# Substitutions in a nanobody against lysozyme

The target is lysozyme from Pseudomonadota: MLPEKLLQLARRFEGLSLVPYICPAGVPTIGYGHTGRDVPAMGRIDRETAEAFLYIDMARAFVGAGKASPVLWTDEMKHAAIADFCFNLGVGRYRTSTLRRKGVDKGNWPRAAKELRRWVWGGGRRLPGLVRRREAEVALLLGNPAGGDSRSGGRQDG

The starting nanobody, numbered sequentially rather than by an antibody scheme: QVQLQESGGGLVQAGGSLRLSCTASGRTFSRYSMGWFRQAPGKDREFVAAISWNGVTTDNAGSVKGRFTISRDNAKNTVYLQMNSLKPEDTAVYYCAAAYGRFYYSVEMWDYWGQGTQVTVSS

Folding the sequences together gives this model.
């Protein structure tokens, strides 16, 4: 069963599109950022279908993050933060990143937060939407509650 | 930076029509999906309509389906909202927004916003 905070984060930042569209890279997309061969060429999906796609996509990202960084299985909120990163930007990018090597795999959560904040670029621009999403991931990663207070640096066991 | 300026708002009687325009300045308008949102007094900003960056895909909120049509003219860096059969409940400040690549229903994923234009529909 996936963490509710992961699903809430994904719904918040992907939003819901009940119709397909094609991004500039030529990828058909629908629902809460769902891509793949099951995206219809036209028409609409219902909300229940969008939620099912979200759960499956987030489950893949959650498992992919955990396989790449086994330490994440010991802290569900840090795992959720990295899973959202993997869903948004791809597990492949996570695997080869300094976020993984120098932050997450070392249990260095302040460094992981710093690394997350770097992933905010698209089309040669810093995108405000990505900045907001990375900060929400950082809040989960560091255990920050609503209200903005930071806890002490990263911990391996949460 | 993308700067957005809405125009075309005003006072109209119920059943009437208005056309809103939003002109973008800055680079690469053709890489941005465009949308319209609205905010009535005391309410949250809500999705009205969106059009994909390449113009192929549109969607409208259920409350305006069949009455509002979004379109874009990339040569003029402009997106339009044609509003027909207006109702008093359509009264709001209407905001144009731009999102790089794809459009979203979530306000938080839209990168740039206009200042808003008032639409008032009298009974």
């Amino acid at each position: 069963m996936l963490p509710e905070k992961l699903l809430q984060l994904a719904r918040r930042f992907e939003g819901l599109s009940l119709v397909p569209y094609i991004c500039p890279a030529g990828v058909p997309t629908i629902g809460y950022g769902h891509t793949g061969r099951d995206v219809p060429a036209m028409g609409r999906i219902d909300r229940e279908t969008a939620e099912a796609f979200l759960y499956i996509d987030m489950a893949r990202a959650f498992v992919g993050a955990g396989k790449a960084s086994p330490v994440l299985w010991t802290d569900e909120m840090k795992h959720a933060a990295i899973a959202d990163f993997c869903f948004n930007l791809g597990v492949g990018r996570y695997r080869t990143s300094t976020l993984r090597r120098k932050g997450v795999d070392k249990g260095n959560w302040p460094r992981a937060a710093k690394e997350l904040r770097r992933w905010v670029w698209g089309g040669g621009r810093r995108l405000p939407g990505l900045v907001r999403r990375r900060e929400a991931e950082v809040a989960l990663l560091l255990g920050n509650p609503a209200g903005g207070d930071s806890r002490s640096g990263g911990r391996q066991d949460g | 930076q993308v700067q957005l300026q809405e125009s075309g708002g005003g006072l109209v009687q119920a059943g009437g029509s208005l056309r809103l325009s939003c002109t973008a300045s800055g680079r690469t308008f053709s890489r941005y999906s465009m949308g319209w949102f609205r905010q009535a007094p005391g309410k949250d900003r809500e999705f009205v309509a969106a059009i994909s960056w390449n113009g192929v895909t549109t969607d409208n909120a259920g409350s305006v389906k069949g009455r509002f049509t979004i379109s874009r003219d990339n040569a003029k860096n402009t997106v339009y909202l044609q509003m027909n059969s207006l109702k008093p409940e359509d009264t709001a400040v209407y905001y144009c927004a731009a999102a790089y690549g794809r459009f979203y229903y979530s306000v938080e994923m839209w990168d740039y916003w206009g200042q808003g234009t008032q639409v008032t529909v009298s009974s």

Everything said here about structures and binding comes from computational prediction, not from measurement.

## 1. Y100V

The starting design, our first parent sequence, has no reliable pose on the target, so Tyr100 in its CDR3 has no assignable partners. What happens when this aromatic residue becomes a small, branched valine?

Prediction: Y100V is expected to weaken binding. The pose remains uncertain, so no contact explains the loss.

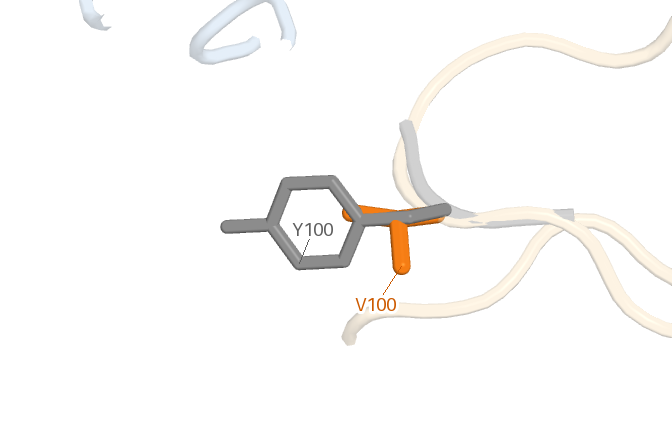
Y100V, with the old binder laid onto the new pose and no target residue near enough to draw; close-ups show the old side chain in gray, the new in orange and target residues in blue. In every panel, a dashed line is a polar contact in that particular model; the discussion ignores those that don't recur across predictions.

## 2. R102Y

The binder's Arg102, also in CDR3, likewise has no known partners. Does an aromatic ring serve better than a positive charge?

Prediction: The variant is expected to be a weaker binder. It too lacks a dependable pose, leaving the cause open.

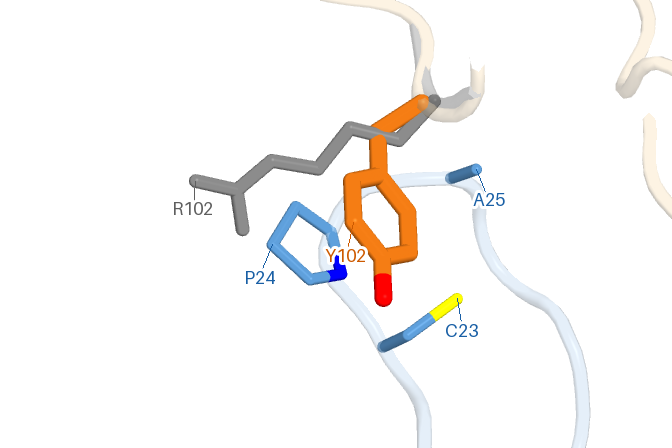
R102Y near target Cys23, Pro24 and Ala25, with the old binder laid onto the new pose.

## 3. Y112N

Tyr112 ends the binder's CDR3, and its contacts are equally undefined. What does a smaller, polar asparagine do here?

Prediction: This substitution is predicted to weaken binding. Losing the ring may matter, but without a settled complex we cannot tell.

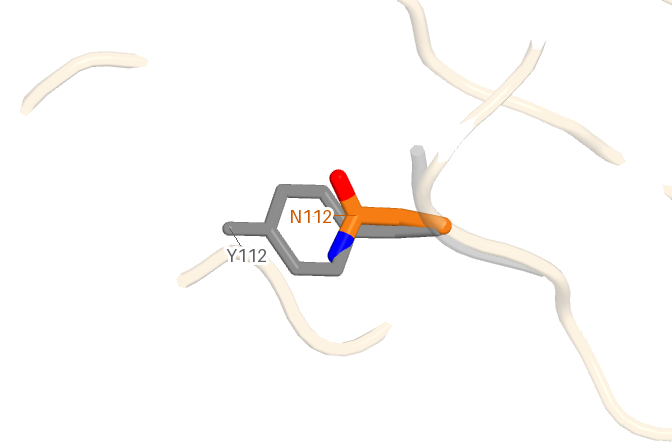
Y112N, with the old binder laid onto the new pose and no target residue close enough to show.

## 4. S106T

Ser106 sits midway along the binder's CDR3, with no established contacts. Threonine keeps the hydroxyl and adds a methyl group. Does so small a change register?

Prediction: A weaker binder is expected. The variant's placement is again too uncertain to show why, and the parent sequence is unchanged.

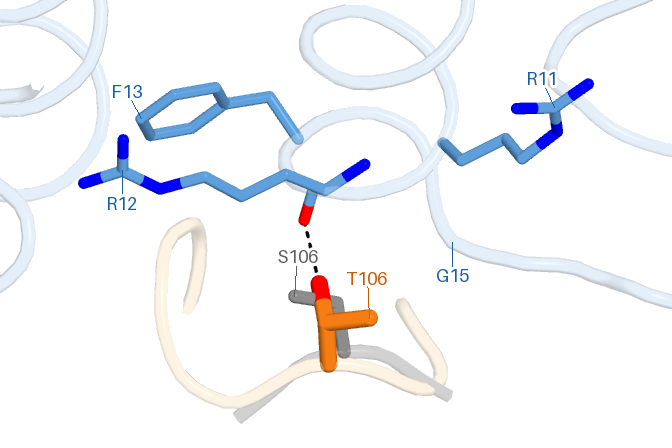
S106T beside target Arg11, Arg12, Phe13 and Gly15.

## 5. E108L

Glu108 is another CDR3 residue whose partners cannot be assigned. What follows from exchanging its negative charge for leucine's hydrocarbon?

Prediction: E108L is predicted to strengthen binding, and a credible pose emerges. Leu108 rests against the target's helical Arg12 and Phe13, while its backbone hydrogen-bonds to target Arg132. Nearby arginines might seem to invite an acid, but the phenyl ring and the aliphatic stem of Arg12 probably offer a surface better suited to a nonpolar group. This variant becomes the parent sequence.

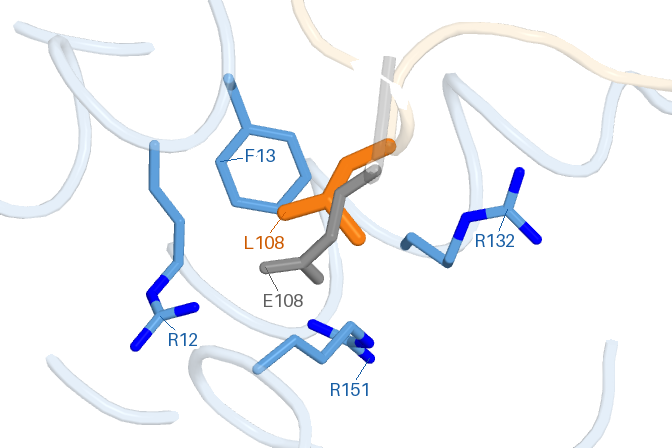
E108L among target Arg12, Phe13, Arg132 and Arg151.

## 6. V56P

In the new parent sequence, Val56 in CDR2 makes no lasting contact with the target. How does the loop take to a rigid proline?

Prediction: Binding is expected to stay about the same. Pro56 also stays clear of the target, which may explain the tolerance. Elsewhere, binder Phe103 gains contact with target Pro24, to no evident benefit, and Val56 is kept.

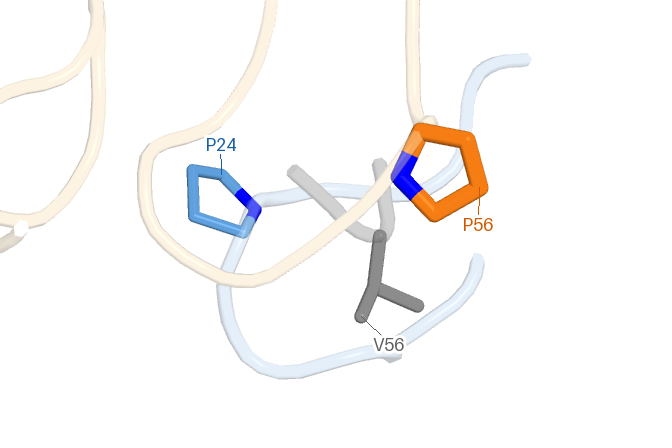
V56P with target Pro24.

## 7. S106D

The binder's Ser106 now hydrogen-bonds to the backbone of target Arg12 and lies against Phe13. Can aspartate fill this role?

Prediction: S106D is expected to weaken binding greatly, and the pose becomes unreliable. A carboxylate cannot donate a hydrogen bond as serine can, and it may be repelled by the target's Glu14. Since threonine also fared poorly, albeit in the earlier parent sequence, small size may matter as well as the hydroxyl.

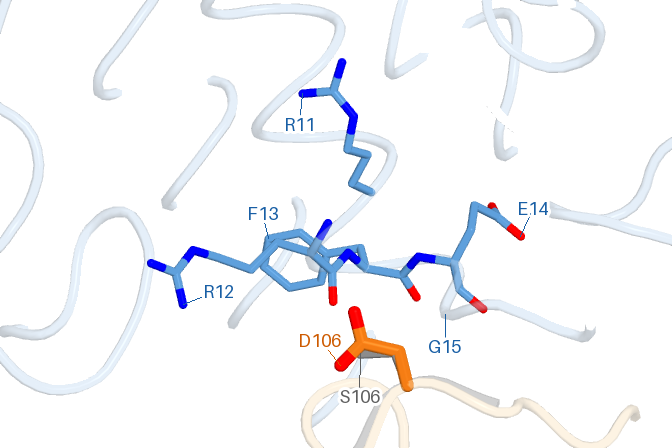
S106D near target Arg12, Phe13 and Glu14, with the variant laid onto the earlier design's pose.

## 8. L108V

The binder's Leu108 covers target Arg12 and Phe13 and has a backbone hydrogen bond to Arg132. Is valine, one carbon shorter, an adequate replacement?

Prediction: The variant is expected to be a far weaker binder, with no trustworthy pose. Hydrophobicity alone is apparently insufficient. Valine branches right beside the backbone and may fail to reach the surface that leucine covers.

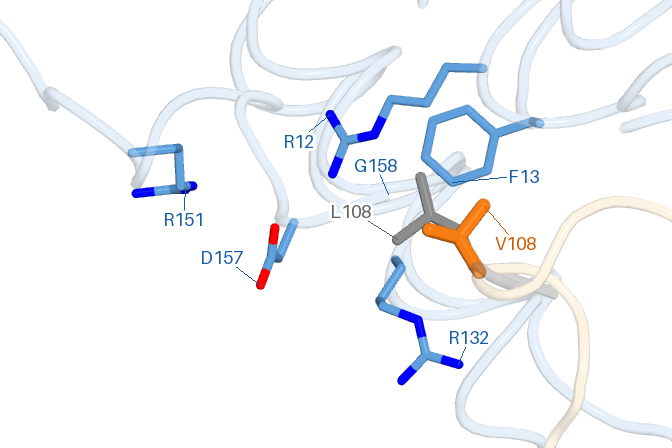
L108V with target Arg12, Phe13, Arg132 and Arg151.

## 9. Y32L

Tyr32, in the binder's CDR1, only grazes Arg125 and Leu127 in a target loop. What does leucine do at this edge of the interface?

Prediction: Y32L is predicted to weaken binding sharply, and the complex loses its defined arrangement. Such marginal contacts do not account for so large an effect.

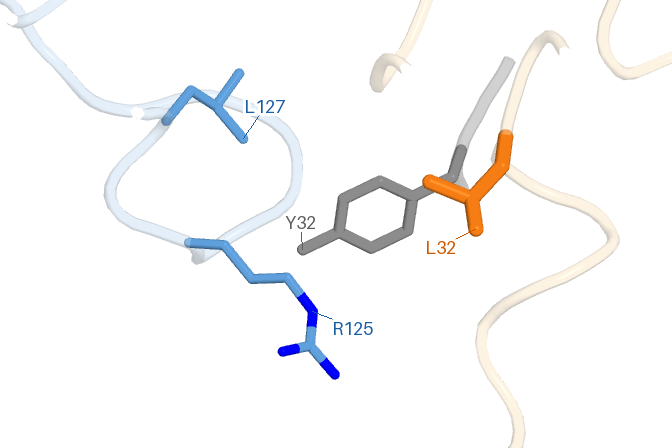
Y32L beside target Arg125 and Leu127.

## 10. L108H

We return to the binder's Leu108, with its packing on target Arg12 and Phe13 and its backbone bond to Arg132. How does histidine's polar ring compare?

Prediction: Weaker binding is expected. His108 retains both the packing partners and the backbone bond, so the difference probably lies in the quality of the contact. Imidazole costs more to strip of water than leucine does, which fits the earlier disadvantage of glutamate.

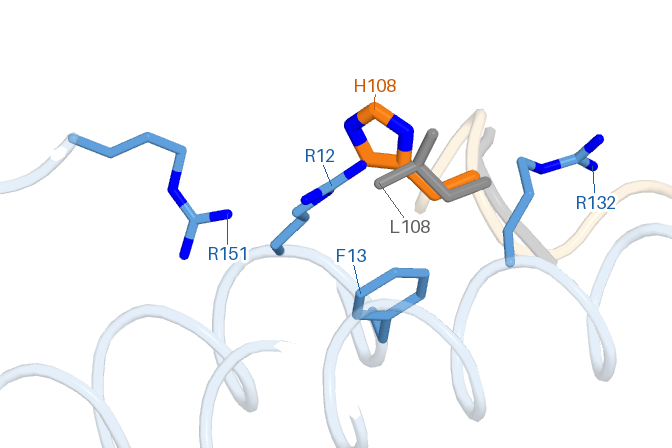
L108H among target Arg12, Phe13, Arg132 and Arg151.

## 11. T57E

Thr57 in the binder's CDR2 brushes Cys23 on a target strand. What comes of a longer, charged glutamate?

Prediction: The substitution is expected to leave binding essentially unchanged. Glu57 lies against target Tyr21 and Ile22 and hydrogen-bonds to the Ile22 backbone. The cost of partly burying a charge may cancel these gains, so added contacts need not mean a better design. Thr57 stays.

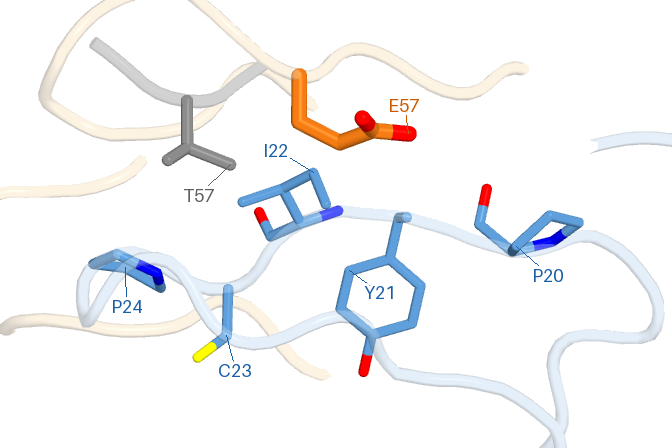
T57E along target residues Pro20 to Pro24.

## 12. Y32S

The binder's Tyr32 still makes only glancing contact with target Arg125 and Leu127. What if it shrinks to serine?

Prediction: Little change in binding is expected, although Ser32 has no persistent target contact. The ring therefore looks dispensable, and the leucine result cannot simply reflect its loss. Leucine may disturb the loop in a way serine does not, but the contacts do not settle this. Tyr32 is retained.

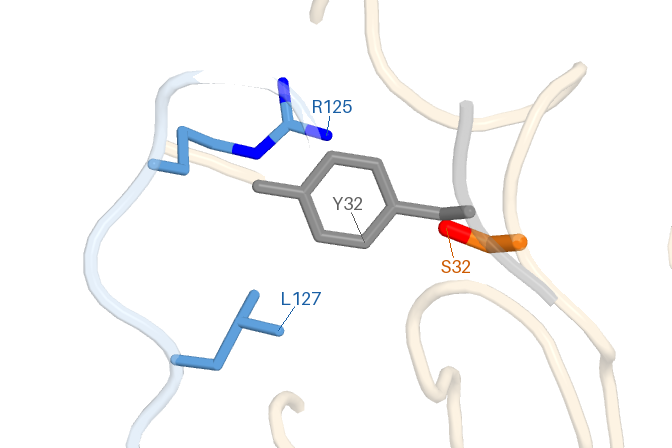
Y32S beside target Arg125 and Leu127.

## 13. L108W

The binder's Leu108 remains against target Arg12 and Phe13, its backbone bonded to Arg132. What happens with the much bulkier tryptophan?

Prediction: This variant is expected to bind about as well as the parent sequence. Trp108 preserves those interactions and also reaches target Ser150. The site seems to accept a large, mostly nonpolar group without rewarding the extra bulk, and leucine stays.

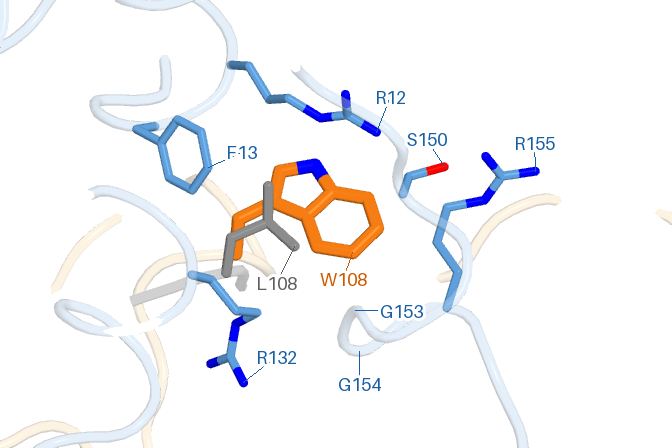
L108W with target residues including Arg12, Phe13, Arg132 and Ser150.

## 14. D59V

Asp59, in the binder's CDR2, has only a faint contact with target Ser17. What is the effect of a similarly sized but nonpolar valine?

Prediction: D59V is predicted to strengthen binding substantially. Val59 settles against target Tyr21, and binder Phe103 gains contact with target Pro24. That second contact also appeared with V56P without helping, so the likelier cause is the replacement of a poorly partnered charge by hydrocarbon against an aromatic ring. D59V joins E108L in the parent sequence.

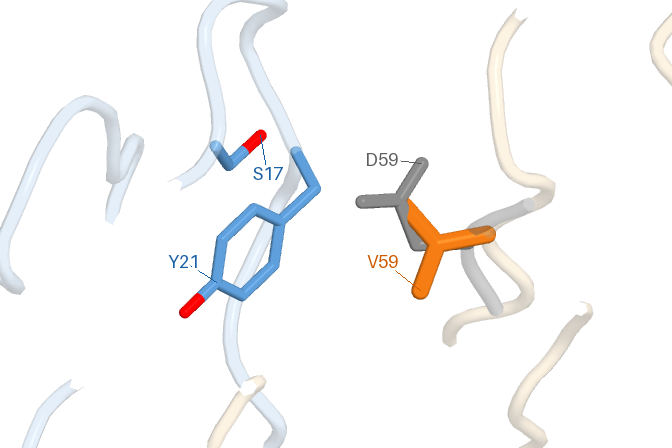
D59V near target Ser17 and Tyr21.

## 15. S33M

Ser33 in the binder's CDR1 just reaches target Pro24. How does a long, flexible methionine fare?

Prediction: The variant is expected to be a stronger binder, and S33M is kept. Met33 packs against target Pro24, and its neighbors adjust: binder Thr57 shifts from target Ile22 to Pro24, while Val59 adds contact with Cys23 and Pro24.

The binder also gives up a hydrogen bond from Tyr100 to the target's Gly123 backbone and a salt bridge from Arg102 to target Glu14. Closer nonpolar packing around the proline plausibly outweighs these losses.

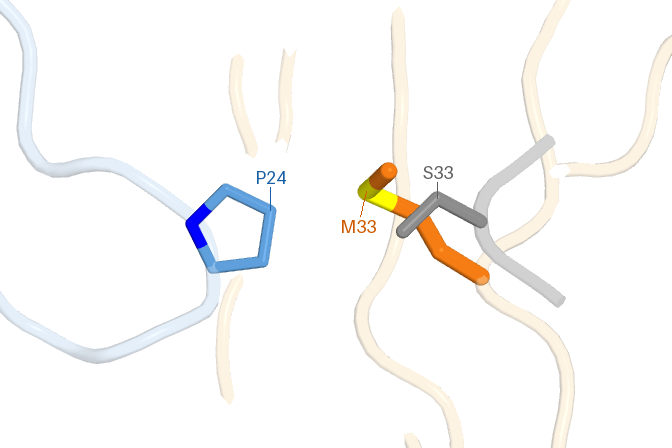
S33M beside target Pro24.

## What this target wants from a binder

The best design overall carries E108L, D59V and S33M. It is expected to be a far stronger binder than the starting nanobody, and its interface is modelled with confidence.

Its sequence is: QVQLQESGGGLVQAGGSLRLSCTASGRTFSRYMMGWFRQAPGKDREFVAAISWNGVTTVNAGSVKGRFTISRDNAKNTVYLQMNSLKPEDTAVYYCAAAYGRFYYSVLMWDYWGQGTQVTVSS

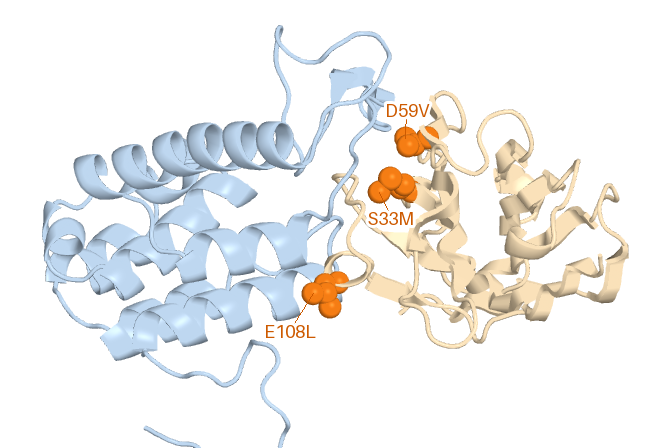
The whole final complex, with the target in pale blue, the binder in pale orange and the side chains that differ from the start as orange spheres.

The predictions favor nonpolar coverage of two target patches. At the helical Arg12 and Phe13, binder position 108 needs a mostly hydrophobic side chain with enough reach: leucine serves, and tryptophan does about as well. At Tyr21, Cys23 and Pro24, the favored residues are valine at binder position 59 and methionine at 33, supported by Thr57 and Phe103.

CDR3 supplies most of the remaining interface. The small hydroxyl-bearing Ser106 bonds to the target's Arg12 backbone, and the backbones of Tyr105 and Ser106 pair with that of target Glu14. Binder Arg102 and Tyr104 hydrogen-bond to target Asn88, and the backbones of Leu108 and Trp110 to target Arg132. The binder's Tyr100, Met109, Asp111 and Tyr112 lie along the target stretch from Gly122 to Arg133. Several of these positions are never varied, so their ideal side chains remain open.

The predictions argue against acidic residues at binder positions 59, 106 and 108, valine or histidine at 108, and leucine at 32. They also disfavor Y100V, R102Y, S106T and Y112N, though these are assessed only without a reliable pose. Additional contacts alone earn nothing at 57 or 108. What the predictions reward is a well-fitting nonpolar side chain where a charged or small polar one faces a hydrophobic part of the target.